# Tuning a minibinder's interface with a bacterial FMN reductase-like protein

The target is a bacterial NADPH-dependent FMN reductase-like domain-containing protein, and the chain shown may be one domain of it. Its site combines a helical surface with neighboring loops, which a 67-residue minibinder meets mainly through two helices.

Target sequence: MTTDLLVISASNGENLKLANRFAETGSAQGLTSTVLDLTAVDLPLYTPRQQANQGFPSNLSSLSQQLDAAPRWVLCVPEYNGSIPPVLTSAIAWLSVQGNDFRRLFNGRPIAMATYSGGGGHTVLTALRLQLAHLGAHVVGRQLVSNSGKPAQDSSIEDLILRLQNIPYHPLG

Starting binder: SNSVDGFTVEDAFALVRAMARLAKDGPGFDEDAFVENQVQFLKDLFGDDVDLTEDEMREYFRAVVRS

The two are predicted to dock like this:
């Protein structure tokens, strides 16, 4: 059994609902689709002090395995202070300090971005696109911005998944 | 016209330049895939409001990567 599409939510409200819609749409297209709620993973906040004193969280290896096993991701993120939510930046920090290759889980990986944001969601997606570029991810050009007055359209979700599937991915190992 | 909520064509080009600086020296960097993704990023956000054709955007983004 494999996961074809991993849909990752960085909050447990509207972006989790959006993530479920992506996973339902992926399943309707014939993909084995799974939702990961990062707020439920329960990692401590990354700091060098936390790592030095407590080592790697016991759940980090299972999180890494889940991410690694899914070739393609969608990230559904809220906009916090114009930028990336702490749960996501902290998780990326933990993932990046495993071994000698901070890019290992991201490099060459097709990733799409979406947001449900009460304001202008372009700012969080700009910050995230820049961070993912640093990590070597292959970020889909199209991104989805939604809010209560401009809900995500099913056709946009379908299109974004199709574009994500069209990006070749051959993990380096 | 204007982008959504103040994110302009000029802002998008500035973002692509920053992305190139961060990505281009990474192992296995695929210039063609990067460039094509950025062309699609601009097209999807702005359509015909970008004064460059797709081929002109590709040439520009290749030059940015190689600078």
């Amino acid at each position: 059994m494999t996961t074809d599409l991993l849909v990752i939510s960085a909050s447990n409200g509207e972006n989790l609902k959006l993530a479920n819609r992506f996973a339902e749409t992926g399943s309707a297209q014939g993909l084995t689709s799974t939702v990961l709620d990062l707020t439920a993973v329960d990692l401590p906040l990354y700091t060098p002090r936390q790592q030095a004193n407590q080592g790697f969280p016991s759940n980090l290896s299972s999180l890494s395995q889940q991410l690694d096993a899914a070739p393609r991701w969608v990230l559904c993120v809220p906009e916090y202070n114009g930028s990336i939510p702490p749960v996501l930046t902290s998780a990326i920090a933990w993932l990046s300090v495993q071994g000698n290759d901070f890019r290992r889980l991201f490099n060459g990986r097709p990733i799409a971005m979406a947001t449900y944001s009460g304001g202008g969601g372009h700012t969080v997606l700009t910050a995230l696109r820049l961070q993912l570029a640093h990590l070597g991810a292959h970020v889909v050009g199209r991104q989805l911005v939604s809010n209560s007055g401009k809900p995500a359209q099913d056709s946009s979700i379908e299109d974004l998944i199709l574009r994500l599937q069209n990006i070749p991915y051959h993990p380096l190992g | 016209s204007n982008s959504v909520d103040g994110f302009t064509v000029e802002d998008a080009f500035a973002l692509v330049r920053a992305m190139a600086r961060l990505a281009k020296d990474g192992p296995g960097f695929d210039e063609d895939a990067f460039v094509e993704n950025q062309v699609q990023f601009l097209k999807d956000l702005f359509g015909d409001d970008v004064d460059l054709t797709e081929d002109e955007m590709r040439e520009y983004f290749r030059a940015v990567v190689r600078s």

All structures and outcomes here are computed rather than measured, with each effect judged by comparing how predicted interfaces score. Each mutant is made from and compared with the parent sequence, the best design so far, and its edit carries forward only if it improves on that parent.

## Contacts along both helices and the N-terminal loop

L15E changes a leucine in binder helix 1 that rests against target T126 and L130. Predicted affinity falls sharply. The mutant has no reliable bound pose, probably because a charge is costly to bury against the target's leucine.

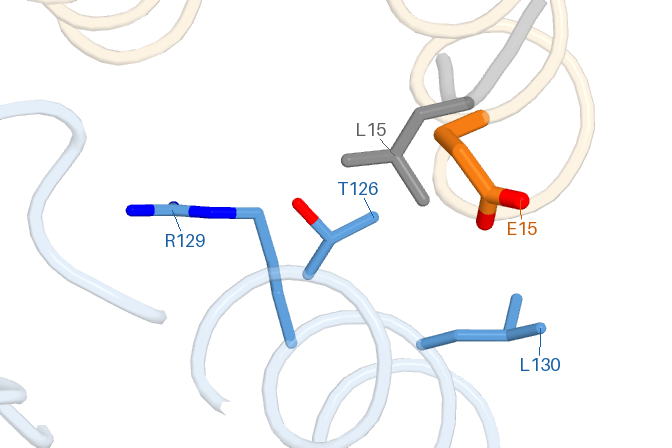
L15E beside target T126, R129 and L130, with the old side chain gray, the new one orange and target residues blue. Each close-up shows one of several predicted models, with close polar atoms joined by dashes; the description keeps to bonds found in a majority of the models.

In binder helix 2, F41E replaces a ring lying against target R129 and G141. This mutant is far inferior by the score, and its placement is uncertain. Glutamate could in principle pair with arginine, but that seems a poor substitute for a broad, flat packing surface.

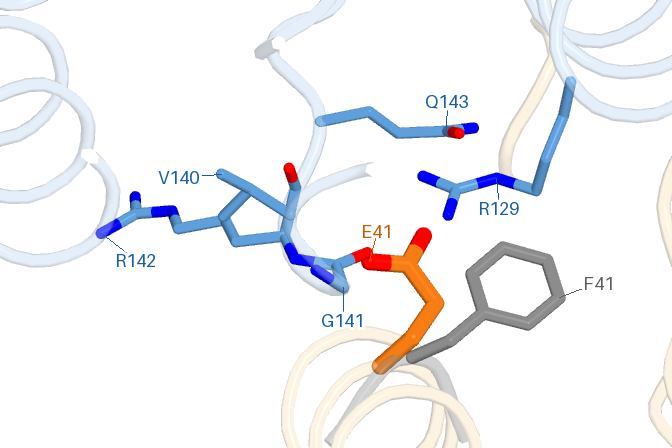
F41E, overlaid on the parent's pose, with target R129 and V140 through Q143.

L22P edits a helix 1 leucine that touches target L130 and H134. Predicted affinity is lower, and no dependable complex emerges. Proline lacks a backbone NH, so it may disturb the helix as well as remove packing.

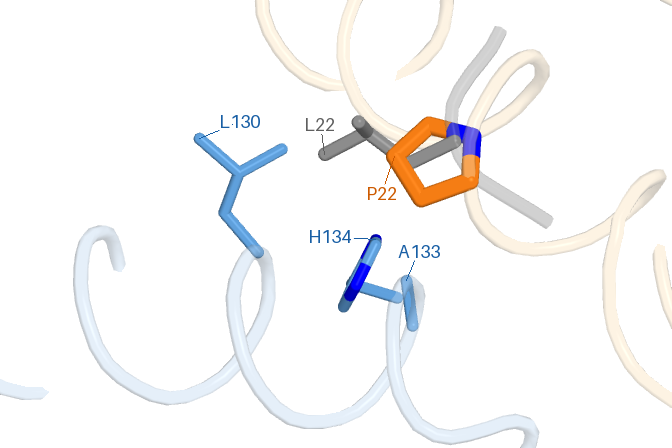
L22P, overlaid on the parent's pose, with target L130, A133 and H134.

In the binder's N-terminal loop, V4T alters a valine that contacts target H122. Predicted affinity is essentially unchanged, so valine stays. Threonine keeps the contact, probably because its shape is so similar, and binder Q40 picks up a contact with target G141.

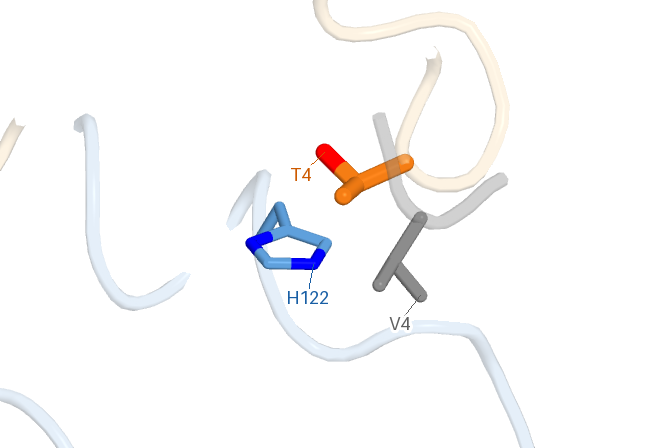
V4T beside target H122.

L15R puts arginine in place of the leucine facing target T126 and L130. Predicted affinity is much lower, with no trustworthy pose. Since both charges do poorly here, the likely problem is charge itself, whatever its sign.

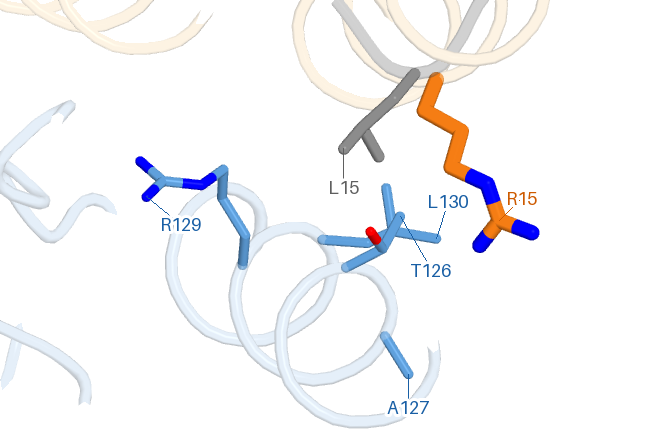
L15R with target T126, A127, R129 and L130.

D44E lengthens a helix 2 aspartate that leans on target R142 and forms a salt bridge with target R163. Predicted affinity falls, and the binder cannot be placed with confidence. The charge is preserved, which suggests that reach and geometry matter here.

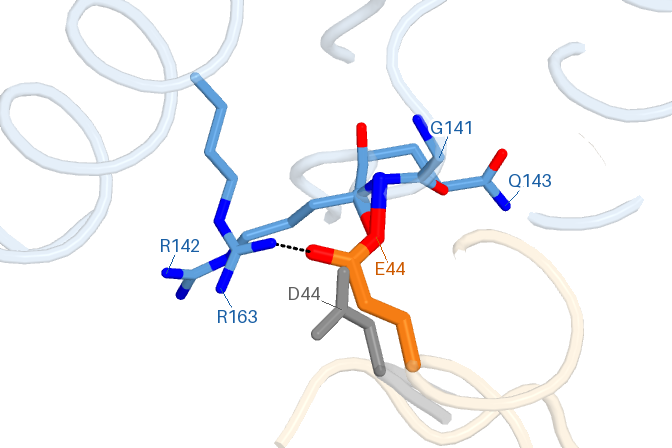
D44E with target G141, R142, Q143 and R163.

F41S trades the ring against target R129 and G141 for a small polar side chain. By the score it is far inferior, and its binding mode is unresolved. Serine is neutral, so the lost ring is the simplest explanation for both this result and F41E.

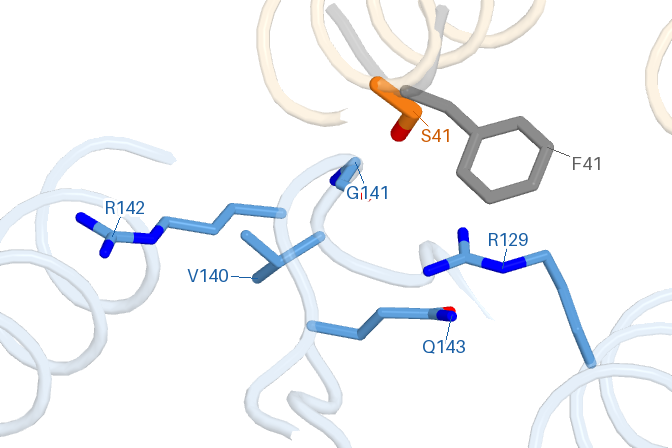
F41S, overlaid on the parent's pose, with target R129 and V140 through Q143.

L15P places proline in helix 1, where leucine meets target T126 and L130. Predicted affinity falls steeply, leaving no credible pose. Proline cannot reach as far as leucine and may also distort the helix.

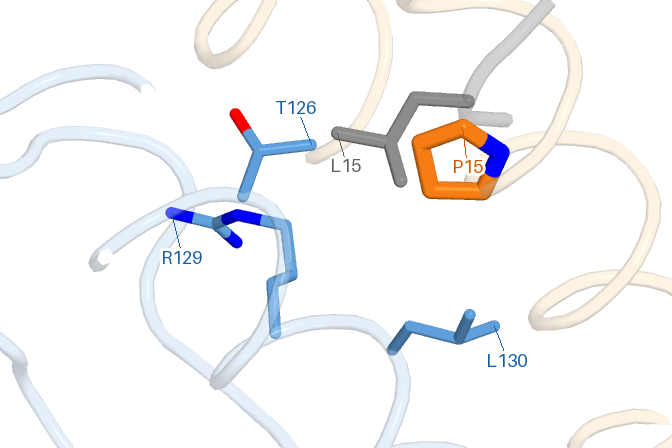
L15P with target T126, R129 and L130.

## The target's loop around V139 and the adjacent helix

N37L replaces a helix 2 asparagine that hydrogen-bonds to the backbone of target V139. Predicted affinity rises sharply, and this mutant becomes the parent sequence. The leucine nestles against target H138, V139 and I167, while binder Q40 gains packing with target G141 and hydrogen bonds to the backbone of target G141 and R142. Nonpolar packing appears to be worth more here than the old hydrogen bond, and it may also help seat the glutamine.

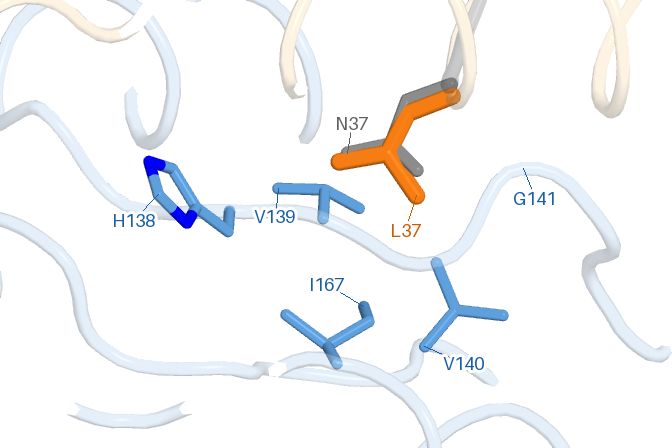
N37L with target H138 through G141 and I167.

On this parent, L15Q swaps the leucine touching target T126 and L130 for a neutral amide. Predicted affinity is far lower, and the pose is unreliable. Even uncharged polarity seems ill suited to this patch.

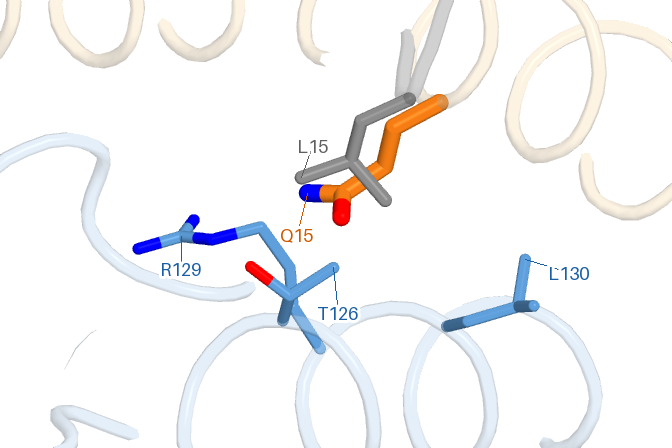
L15Q with target T126, R129 and L130.

Q40M edits the helix 2 glutamine, which hydrogen-bonds to target R163 and the backbone of target G141 and R142, and also lies against G141 and R163. The mutant is far inferior by the score. Methionine only grazes G141, and its side chain cannot replace the amide's hydrogen bonds, which probably explains the drop. New contacts from binder L22 to target R103 and from binder D44 to target G141 do not compensate.

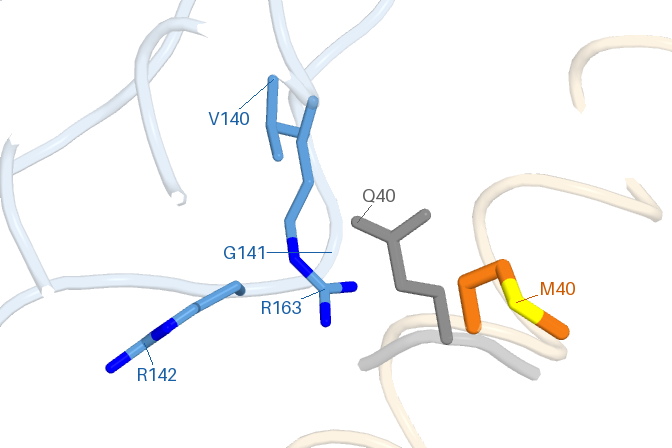
Q40M with target V140, G141, R142 and R163.

## Around target A133 and H138

M19V shortens a helix 1 methionine that spans target R129, L130 and A133. Predicted affinity holds about level, and the parent keeps methionine. Valine still reaches R129 and A133 but not L130, while binder L22 gains contact with target A133, perhaps offsetting the loss.

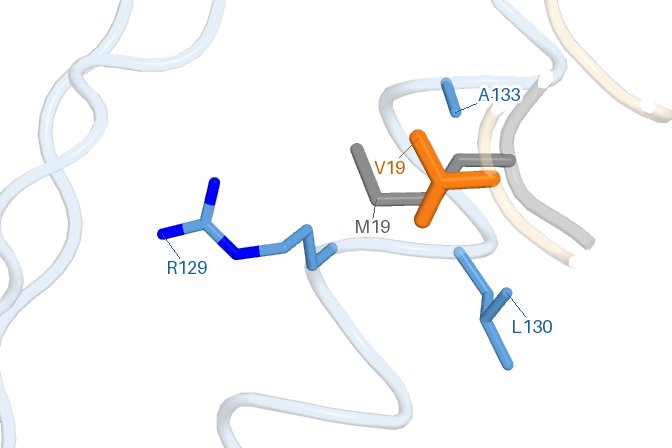
M19V with target R129, L130 and A133.

A33N changes a helix 2 alanine that only brushes target H138. Predicted affinity is lower. Asparagine makes a hydrogen bond to H138, and binder L37 loses contact with target V139. The new bond may not repay the cost of stripping water from the amide.

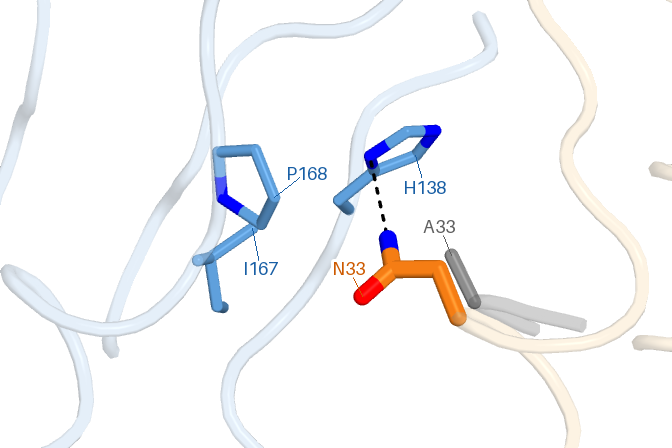
A33N with target H138, I167 and P168.

M19F brings an aromatic ring to the spot where methionine touches target R129, L130 and A133. Predicted affinity falls a long way. Phenylalanine meets the same residues, but binder L15 loses target L130, and binder P27 trades its backbone hydrogen bond to target N107 for packing against target N107 and L172. The rigid ring may be pushing its neighbors out of place.

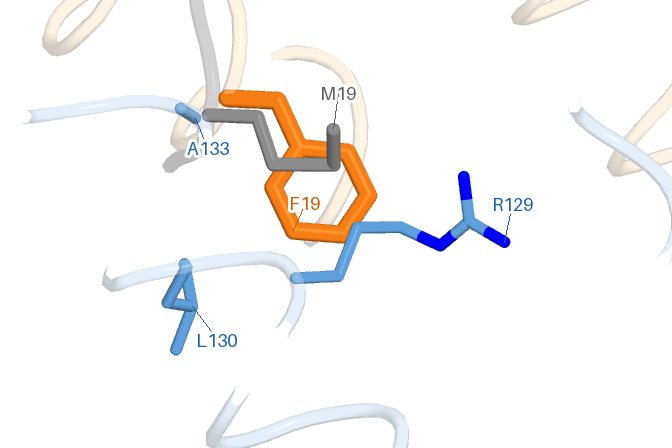
M19F with target R129, L130 and A133.

A23L enlarges a helix 1 alanine that makes only light contact with target A133 in this parent. By the score, the result is far inferior. Leucine reaches target A133 and G136, and binder F7 meets target T126, but binder M19 loses target L130 and binder L37 loses target V139. Extra bulk here probably shifts the binder on the site.

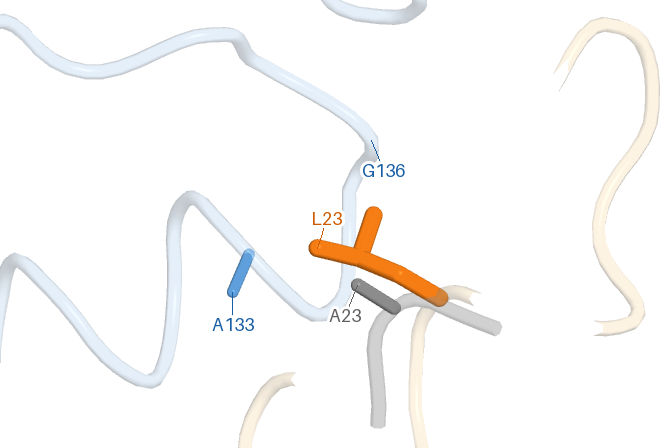
A23L with target A133 and G136.

L37Y substitutes tyrosine for the leucine set against target H138, V139 and I167. Predicted affinity is much lower, and no convincing pose results. The space that suits leucine may be too tight for a ring with a polar tip.

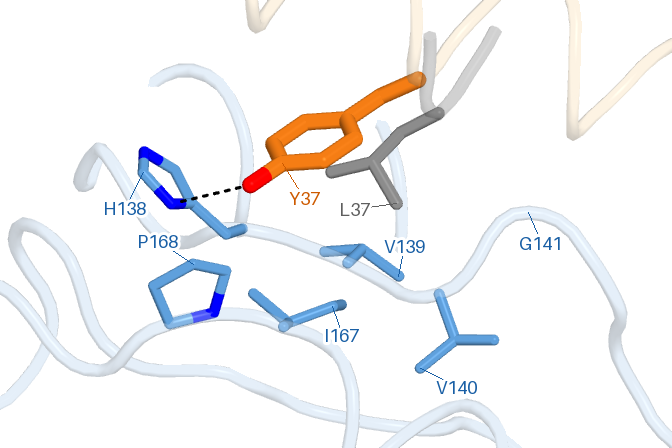
L37Y with target H138 through G141, I167 and P168.

A33I puts a branched side chain in place of the alanine that skims target H138. Predicted affinity is higher, and the edit joins N37L in the parent sequence. Isoleucine lies against target H138 and P168, probably covering nonpolar surface beyond alanine's reach. Binder P27 switches from hydrogen bonding to packing with target N107, and binder L37 loses target V139, so neither change is likely to explain the earlier declines by itself.

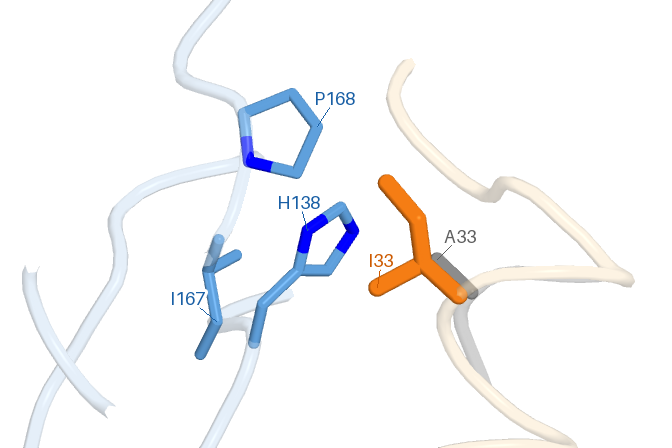
A33I with target H138, I167 and P168.

I33K exchanges that isoleucine, in contact with target H138 and P168, for lysine. Predicted affinity falls greatly. Lysine keeps H138 but loses P168, and binder Q40 stops packing against target R163, although binder P27 regains its hydrogen bond to target N107. As with asparagine, a polar end group seems a poor match for this surface.

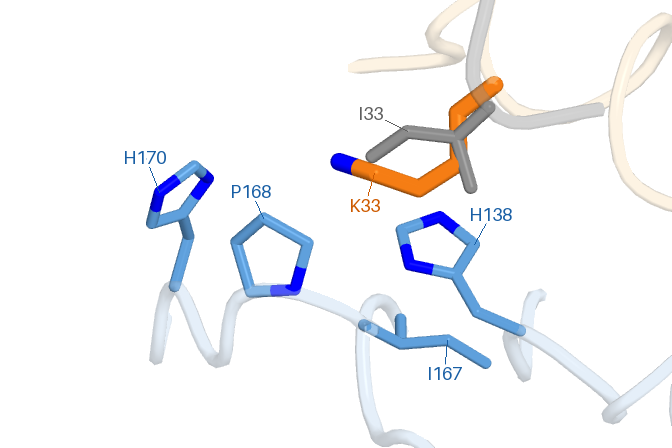
I33K with target H138, I167, P168 and H170.

## The interface as a whole

The best design is N37L/A33I. Its predicted affinity is far higher than that of the starting binder, and its interface is modelled with confidence.

Final binder: SNSVDGFTVEDAFALVRAMARLAKDGPGFDEDIFVELQVQFLKDLFGDDVDLTEDEMREYFRAVVRS

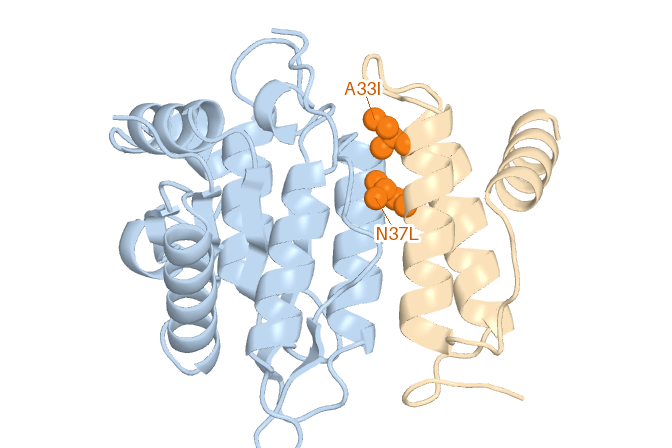
The final complex, with the target pale blue, the binder pale orange and the N37L/A33I side chains as orange spheres.

Against the target's helical surface, the predictions favor nonpolar side chains of moderate size on binder helix 1. Binder L15, on target T126 and L130, outranks every charged, polar or proline replacement tried, and binder L22 outranks proline. Binder position 19 accepts methionine or valine but disfavors phenylalanine, and position 23 does better with alanine than leucine. In the binder's N-terminal loop, position 4 takes either valine or threonine.

Along the target's loops, the predictions favor branched aliphatic residues on binder helix 2: I33 against target H138 and P168, and L37 against target H138, V140 and I167. They also favor keeping the binder's Q40 amide for hydrogen bonds to the target backbone, and its F41 ring against target R129 and G141. Aspartate is preferred to glutamate at binder position 44, although the final model shows it only resting on target R142, without the initial salt bridge.

The changes to avoid, by these predictions, are proline in helix 1, polar or charged residues at binder positions 15, 33, 37 and 41, loss of the amide at 40, and oversized side chains at 19, 23 and 37.